# Nanobody substitutions against a DUF7661 domain-containing protein

Target, a DUF7661 domain-containing protein: MMIFNVFGRLIGVKRSEAGYLLFNVSGAEYKCSRIYDVIIPDFIAEDEIPQWLDDIYHEAATMEYPDVYRVE

Starting nanobody, numbered sequentially: QVQLQESGGGLVQPGGSLRLSCAASGFTLSGGFMYWVRQAPEKGLEWVSTISGYKGYTYYKDSVKGRFTVSRDNAKNTLYLQMNSLKPEDAAQYYCAKMEAYYDRDDYNFGATFYRGQGTQVTVSS

Here is the predicted structure of the unmutated complex.
Amino acid sequence: MMIFNVFGRLIGVKRSEAGYLLFNVSGAEYKCSRIYDVIIPDFIAEDEIPQWLDDIYHEAATMEYPDVYRVE
Amino acid sequence: QVQLQESGGGLVQPGGSLRLSCAASGFTLSGGFMYWVRQAPEKGLEWVSTISGYKGYTYYKDSVKGRFTVSRDNAKNTLYLQMNSLKPEDAAQYYCAKMEAYYDRDDYNFGATFYRGQGTQVTVSS
């Protein structure tokens, strides 16, 4: 599972046959919970996922945590 | 209320063109992804194209690249799909969709809500 830092919080991403599955990831124990209704189509490349997440969650950006990047 | 209203479908010959429109109300198109998705009889949903609300990046399914163009007019709050060189396999009910992403500060979790219109029919006669 890919792990992204999204404006200071973690999102997990798994590739599936129809696209991607997204998860909130709790930092301390890496507890995962599924994020439903976020649609990343399968024609989106894995290296495009950071800009895709940056775009959809941009309103969560802060001066302290302004970026989205892959951590795993 | 979030509303999406598709229009512009119809009957076209192979090689022809159609322009689909999706009028949005109850939200602005910026800040999230808009989608075109289609469904043919006895088939599942097929994601065709997406355009980001914030940066305006466009993405396409491989089979429609070079033939379809997604765009939006933020002043009219309207999403478009220009479809050229139509093929019989493009015949489907076309839906526009909006994903409304959010961050829940109380739970420190990301989430989303998904909205879809009623669709518009595209028929390509052989």
């Amino acid at each position: 599972m890919m792990i992204f830092n999204v404006f200071g919080r973690l999102i997990g991403v798994k590739r599936s046959e129809a696209g991607y599955l997204l998860f909130n990831v709790s930092g301390a124990e890496y507890k995962c919970s599924r994020i439903y209704d976020v649609i990343i189509p399968d024609f989106i490349a894995e290296d495009e996922i950071p800009q895709w997440l940056d775009d959809i969650y941009h309103e969560a950006a802060t001066m302290e945590y302004p970026d989205v990047y892959r951590v795993e | 209320q979030v509303q999406l209203q598709e229009s512009g479908g119809g009957l076209v010959q192979p090689g022809g063109s159609l322009r689909l429109s999706c009028a949005a109300s109850g939200f602005t198109l910026s800040g999230g992804f808009m989608y075109w998705v289609r469904q043919a009889p006895e088939k599942g949903l097929e994601w065709v194209s997406t355009i980001s609300g914030y940066k305006g990046y466009t993405y396409y399914k491989d089979s429609v690249k070079g033939r379809f163009t997604v765009s939006r007019d933020n002043a009219k709050n309207t999403l478009y799909l220009q479809m050229n060189s139509l093929k019989p396999e493009d015949a489907a009910q076309y839906y526009c969709a909006k994903m409304e992403a959010y961050y829940d500060r109380d739970d420190y979790n990301f989430g989303a809500t998904f909205y879809r219109g009623q669709g518009t029919q595209v028929t390509v006669s052989s």

All structures and outcomes here come from computational prediction, not measurement.

## Phenylalanine in place of Tyr35

This substitution removes the hydroxyl of binder Tyr35, which hydrogen-bonds to the backbone of target Ile39 while the ring lies against Ile39 and Pro41. The variant ranks worse than its parent, the starting design. No reliable binding pose emerges, possibly because that hydrogen bond helps anchor the nanobody.

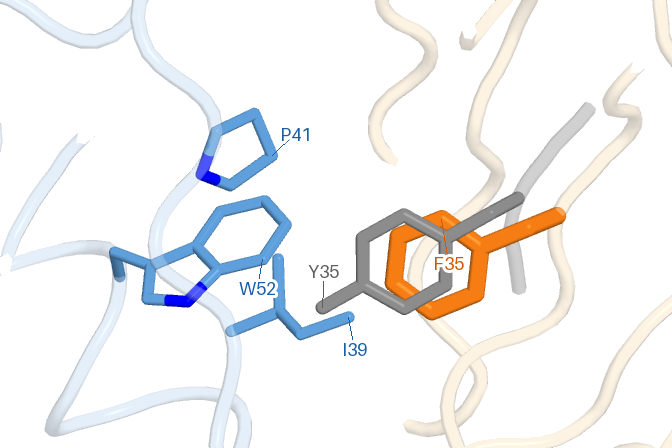
Phenylalanine in place of Tyr35 near target Ile39, Pro41 and Trp52, with the old side chain gray, the new one orange and target residues blue. Dashes in these pictures mark polar contacts in a single prediction; the description keeps to bonds found in a majority of the models.

## Isoleucine in place of Ala101, glutamine in place of Tyr108

In the binder's CDR3 loop, Ala101 rests against target Ile56 and Tyr57, and Tyr108 against target Arg9. Computed binding goes down. The variant's placement is uncertain; isoleucine may be too bulky for alanine's space, though either substitution could be responsible.

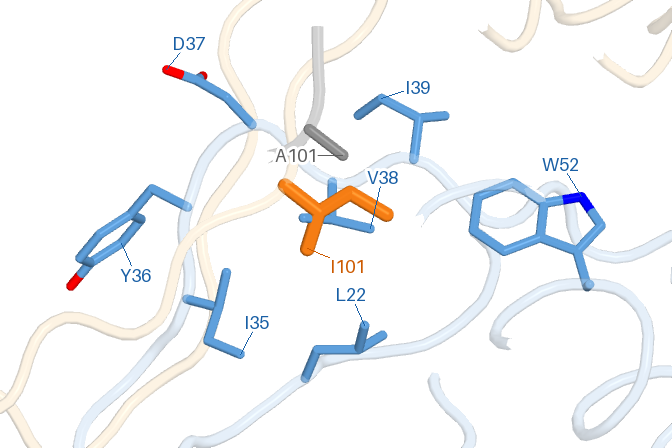
Isoleucine in place of Ala101, overlaid on the parent's pose near target Ile35, Val38 and Trp52.

## Threonine in place of Gly53, valine in place of Ala101, isoleucine in place of Phe110

Binder Gly53 grazes target Asp55, Ala101 meets target Ile56 and Tyr57, and Phe110 nestles among target Val6, Arg9, Ile11 and Tyr57. This variant scores below the parent. Its contacts cannot be read reliably, but branched side chains may crowd the two small positions and replace the ring poorly.

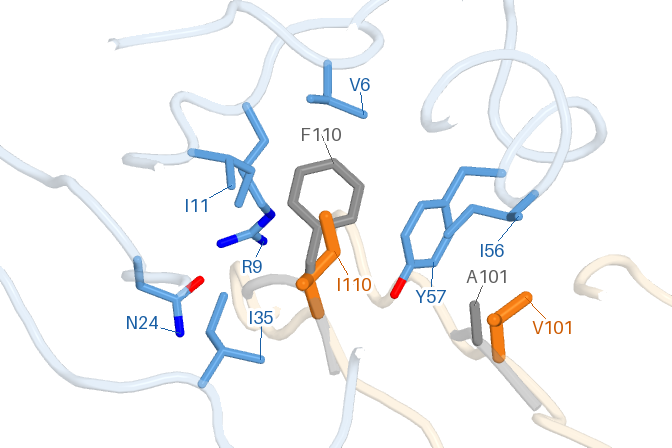
Isoleucine in place of Phe110 and valine in place of Ala101, near target Val6, Ile11, Ile56 and Tyr57.

## Arginine in place of Thr113

Thr113 in CDR3 only brushes target Asp37. Computed binding stays about level, and the parent is kept. Arginine also just skims Asp37, suggesting that the opposite charges do not pair usefully here.

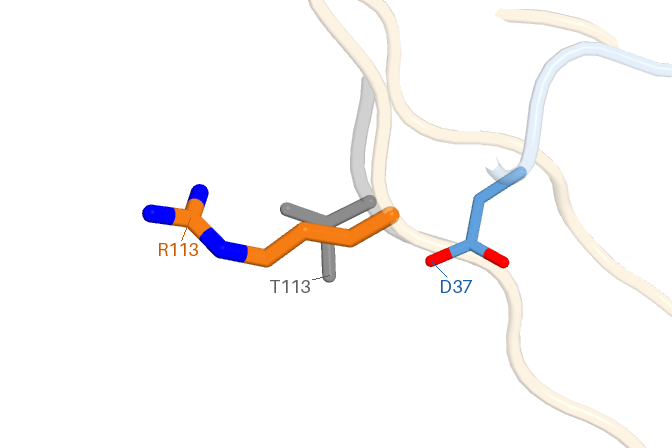
Arginine in place of Thr113 beside target Asp37.

## Glutamine in place of Tyr57, aspartate in place of Phe110

The binder's Tyr57, in CDR2, leans on target Gln51, while its Phe110 covers the patch around target Val6 and Ile11. The pair is predicted to weaken binding. No dependable pose results. A charge on that largely nonpolar patch is plausibly costly, although losing the tyrosine may also matter.

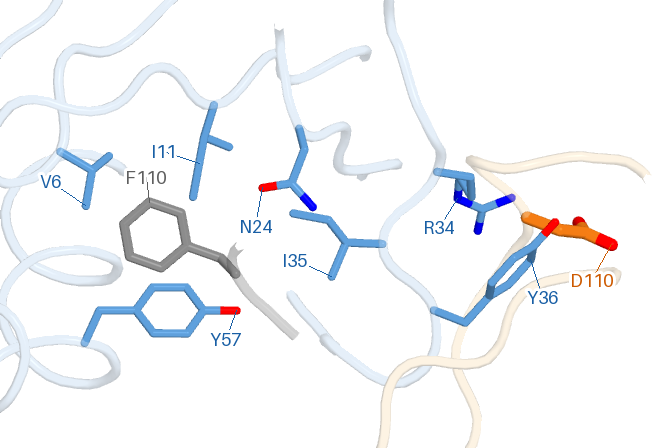
Aspartate in place of Phe110, overlaid on the parent's pose near target Val6, Ile11 and Tyr57.

## Arginine in place of Lys55, leucine in place of Met99, isoleucine in place of Phe114

Lys55 in CDR2 forms a salt bridge with target Asp54 and contacts Asp55. In CDR3, Met99 touches target Val38, Trp52 and Ile56, and Phe114 touches target Asp37 and Ile39. The variant ranks better and becomes the parent.

Arginine bridges both aspartates, leucine keeps Val38 and Ile56, and isoleucine only grazes Asp37. Binder Thr50 gains target Phe43, while binder Tyr35 and Trp47 lose target Ile39. The second salt bridge may outweigh the losses, but its effect is not isolated.

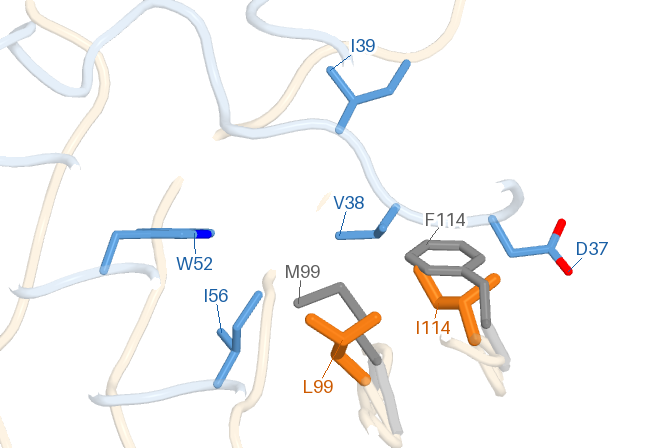
Leucine in place of Met99 and isoleucine in place of Phe114, near target Asp37, Val38, Ile39 and Ile56.

## Alanine in place of Phe33, glycine in place of Tyr108

Phe33 in CDR1 presses against target Trp52, Asp55 and Ile56, whereas binder Tyr108 now hardly reaches target Arg9. With both rings removed, computed binding goes up sharply, and both substitutions are carried forward.

The small residues make only glancing contacts, but binder Tyr35 and Trp47 regain target Ile39, including the tyrosine's hydrogen bond. Less bulk at one or both sites may let the nanobody seat better.

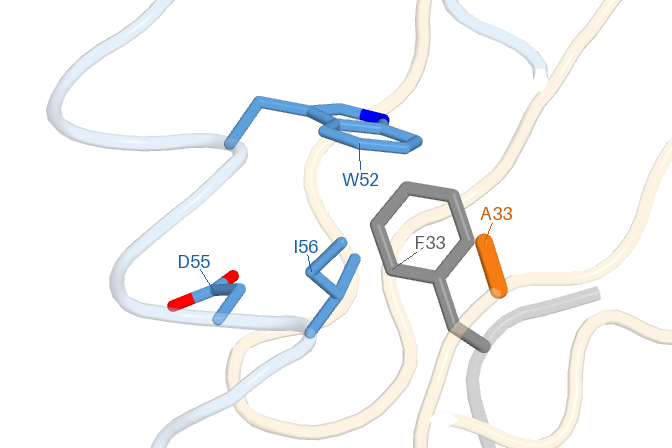
Alanine in place of Phe33 near target Trp52, Asp55 and Ile56.

## Arginine in place of Tyr102, glutamine in place of Tyr103

In CDR3, Tyr102 brushes target Tyr57, and Tyr103 lies against target Arg9 and Ala60, hydrogen-bonding to the former. The variant ranks far worse. The pose shifts, leaving arginine without a stable partner and glutamine skimming target Tyr36 and Asp37. One or both rings probably help position the loop.

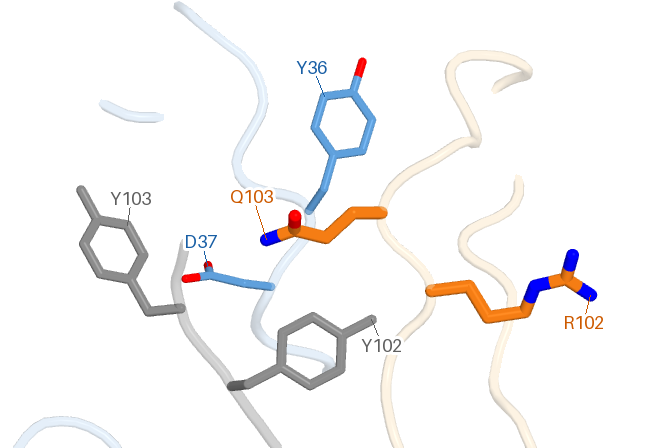
Glutamine in place of Tyr103 and arginine in place of Tyr102, with target Tyr36 and Asp37 and the parent overlaid on the new pose.

## Tyrosine in place of Ile114

Binder Ile114 sits against target Asp37. With tyrosine here, the design scores below the parent. The Asp37 contact persists and some packing is gained elsewhere, but binder Tyr35 loses target Ile39 and Pro41. The larger side chain may nudge that anchor away.

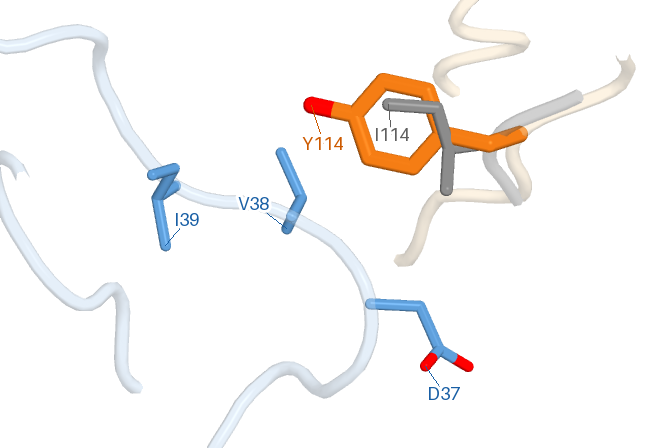
Tyrosine in place of Ile114 near target Asp37, Val38 and Ile39.

## Glutamate in place of Arg55, tyrosine in place of Phe110

Binder Arg55 pairs with target Asp54 and Asp55, and Phe110 occupies the patch around target Val6 and Ile11. Computed binding drops steeply. There is no trustworthy pose to inspect, but the aspartates would likely repel glutamate, and the added hydroxyl may fit the patch poorly.

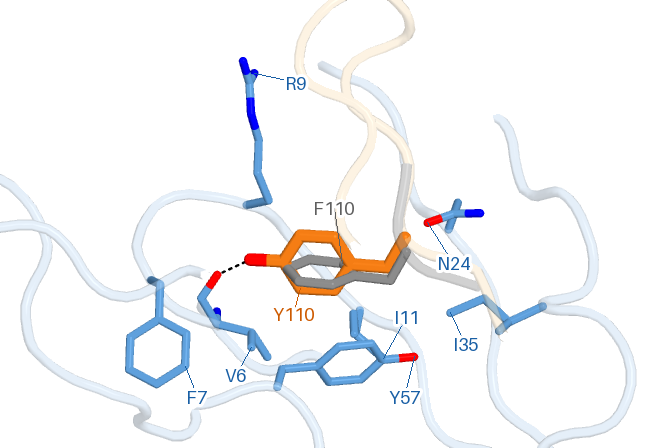
Tyrosine in place of Phe110 near target Val6, Phe7, Arg9 and Ile11.

## Proline in place of Tyr54, alanine in place of Gly108

Tyr54 in CDR2 contacts target Asp55 and hydrogen-bonds to target His58; binder Gly108 lightly touches target Arg9 and Asn24. This variant scores far below the parent. The nanobody shifts, neither new residue holds a contact, and packing on target Val38 and Ile39 is lost. Proline seems the likelier cause, since it removes a ring and constrains the backbone, but alanine may contribute.

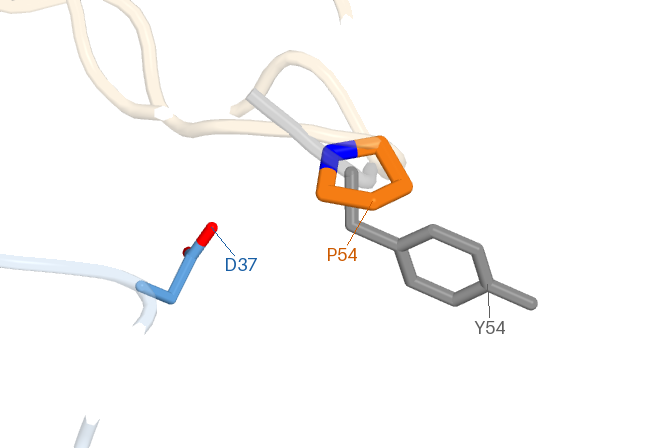
Proline in place of Tyr54, with target Asp37 and the parent overlaid on the new pose.

## Glycine in place of Ala112

Ala112 in CDR3 grazes target Ile35 through Val38, as well as target Tyr57. Removing its methyl group is predicted to strengthen binding, making this variant the parent. Glycine brushes only Asp37 and Val38, while binder Ala33 and Thr50 gain packing on target Trp52, and Thr50 also on target Phe43. The extra room or flexibility probably permits a closer fit.

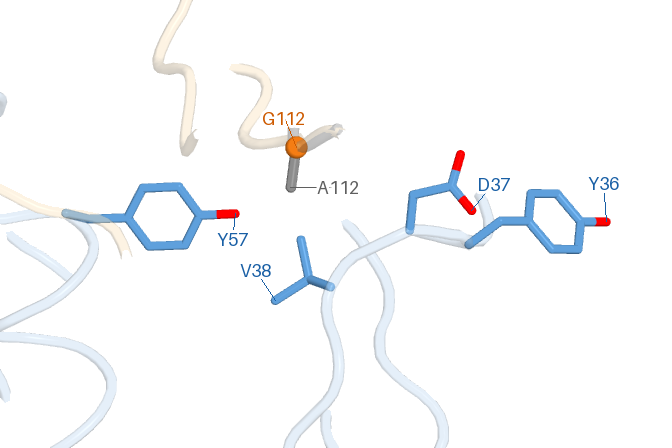
Glycine in place of Ala112 near target Tyr36, Asp37, Val38 and Tyr57.

## Phenylalanine in place of Tyr103

Binder Tyr103 hydrogen-bonds to target Arg9 and rests on Arg9 and Ala60. The ranking is essentially unchanged, so tyrosine stays. Phenylalanine keeps both packing contacts without the hydrogen bond, suggesting that the ring matters more than the hydroxyl.

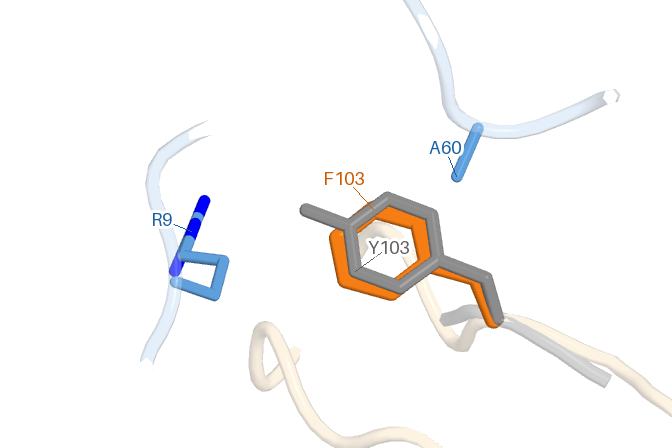
Phenylalanine in place of Tyr103 beside target Arg9 and Ala60.

## Valine in place of Gly31, tryptophan in place of Leu99

Gly31 in CDR1 skims target Asp55 and Ile56, and binder Leu99 contacts target Val38. Enlarging both is predicted to weaken binding greatly. The pose becomes uncertain, perhaps because one or both side chains hold the surfaces apart.

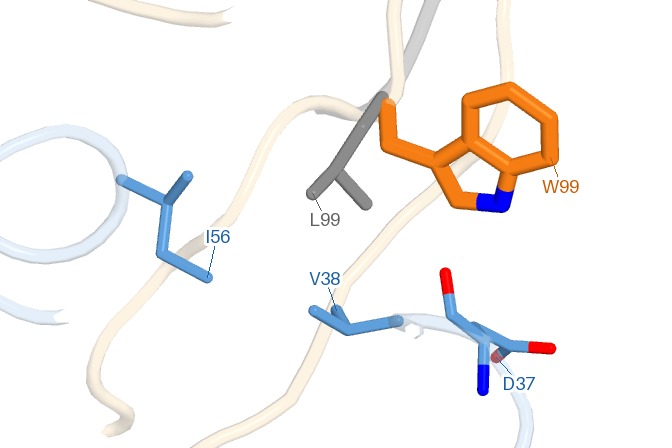
Tryptophan in place of Leu99 near target Asp37, Val38 and Ile56.

## Phenylalanine in place of Tyr35, histidine in place of Arg55

Binder Tyr35 hydrogen-bonds to the target's Ile39 backbone, and Arg55 bridges target Asp54 and Asp55. The variant ranks worse. Phenylalanine preserves packing against target Ile39, Pro41 and Trp52 but lacks the hydrogen bond, while histidine trades both salt bridges for a hydrogen bond to Asp55. Both losses may count, and the first agrees with the earlier result for phenylalanine alone.

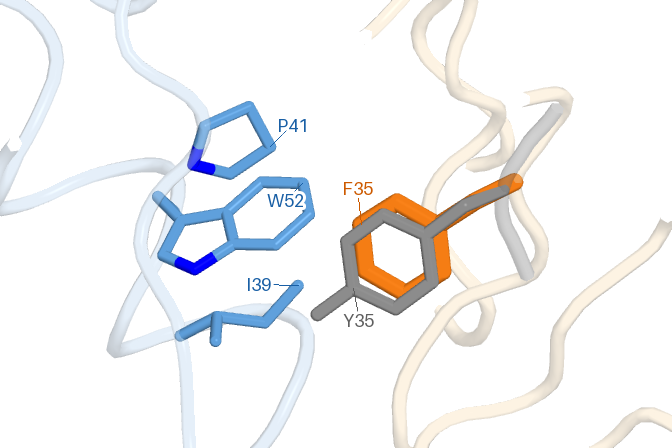
Phenylalanine in place of Tyr35 near target Ile39, Pro41 and Trp52.

## Glutamine in place of Gly108

Binder Gly108 scarcely reaches target Arg9. The variant scores about the same as the parent, which is retained. Glutamine adds a hydrogen bond to Arg9, but binder Ala33, Thr50 and Ser52 lose packing on target Trp52, so the effects may cancel.

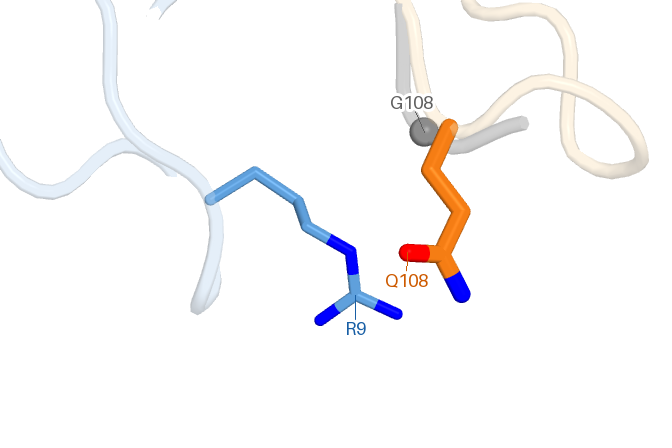
Glutamine in place of Gly108 beside target Arg9.

## The final design and what the predictions favor

The best design carries Ala33, Arg55, Leu99, Gly108, Gly112 and Ile114. It ranks far better than the start and has a confidently predicted interface.

Final sequence: QVQLQESGGGLVQPGGSLRLSCAASGFTLSGGAMYWVRQAPEKGLEWVSTISGYRGYTYYKDSVKGRFTVSRDNAKNTLYLQMNSLKPEDAAQYYCAKLEAYYDRDDGNFGGTIYRGQGTQVTVSS

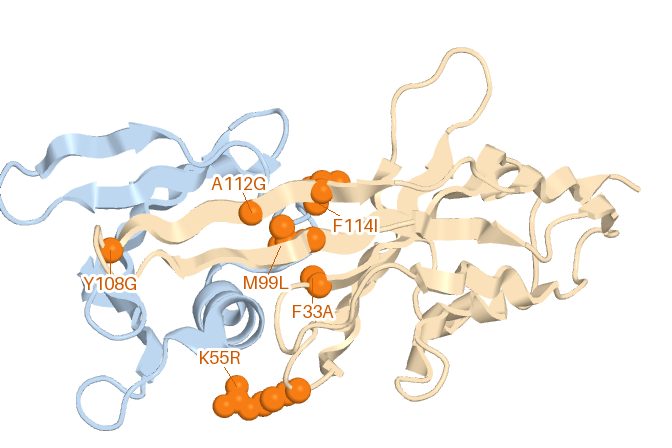
The final complex, with the target pale blue, the binder pale orange and side chains that differ from the start as orange spheres.

The predictions favor a binder with tyrosine at 35, whose hydroxyl reaches the target's Ile39 backbone, and a positive side chain at 55 facing target Asp54 and Asp55. Binder aromatics carry much of the remaining interface: Trp47 on target Ile39 and Pro41, Tyr54 on target His58, Tyr59 on target Phe43 and Trp52, either tyrosine or phenylalanine at 103 on target Arg9, and Phe110 on target Val6 and Ile11. Every variant replacing Phe110 ranks worse, though each has other substitutions too.

Between these anchors, the predictions favor small binder residues, most clearly glycine at 112 and, judging from combined substitutions, alanine at 33 and 101. Positions 108 and 113 tolerate some change. Avoid tyrosine at 114 and losing the hydroxyl at 35; more tentatively, avoid acidic residues at 55 or 110, proline at 54 and added bulk at 31 or 99.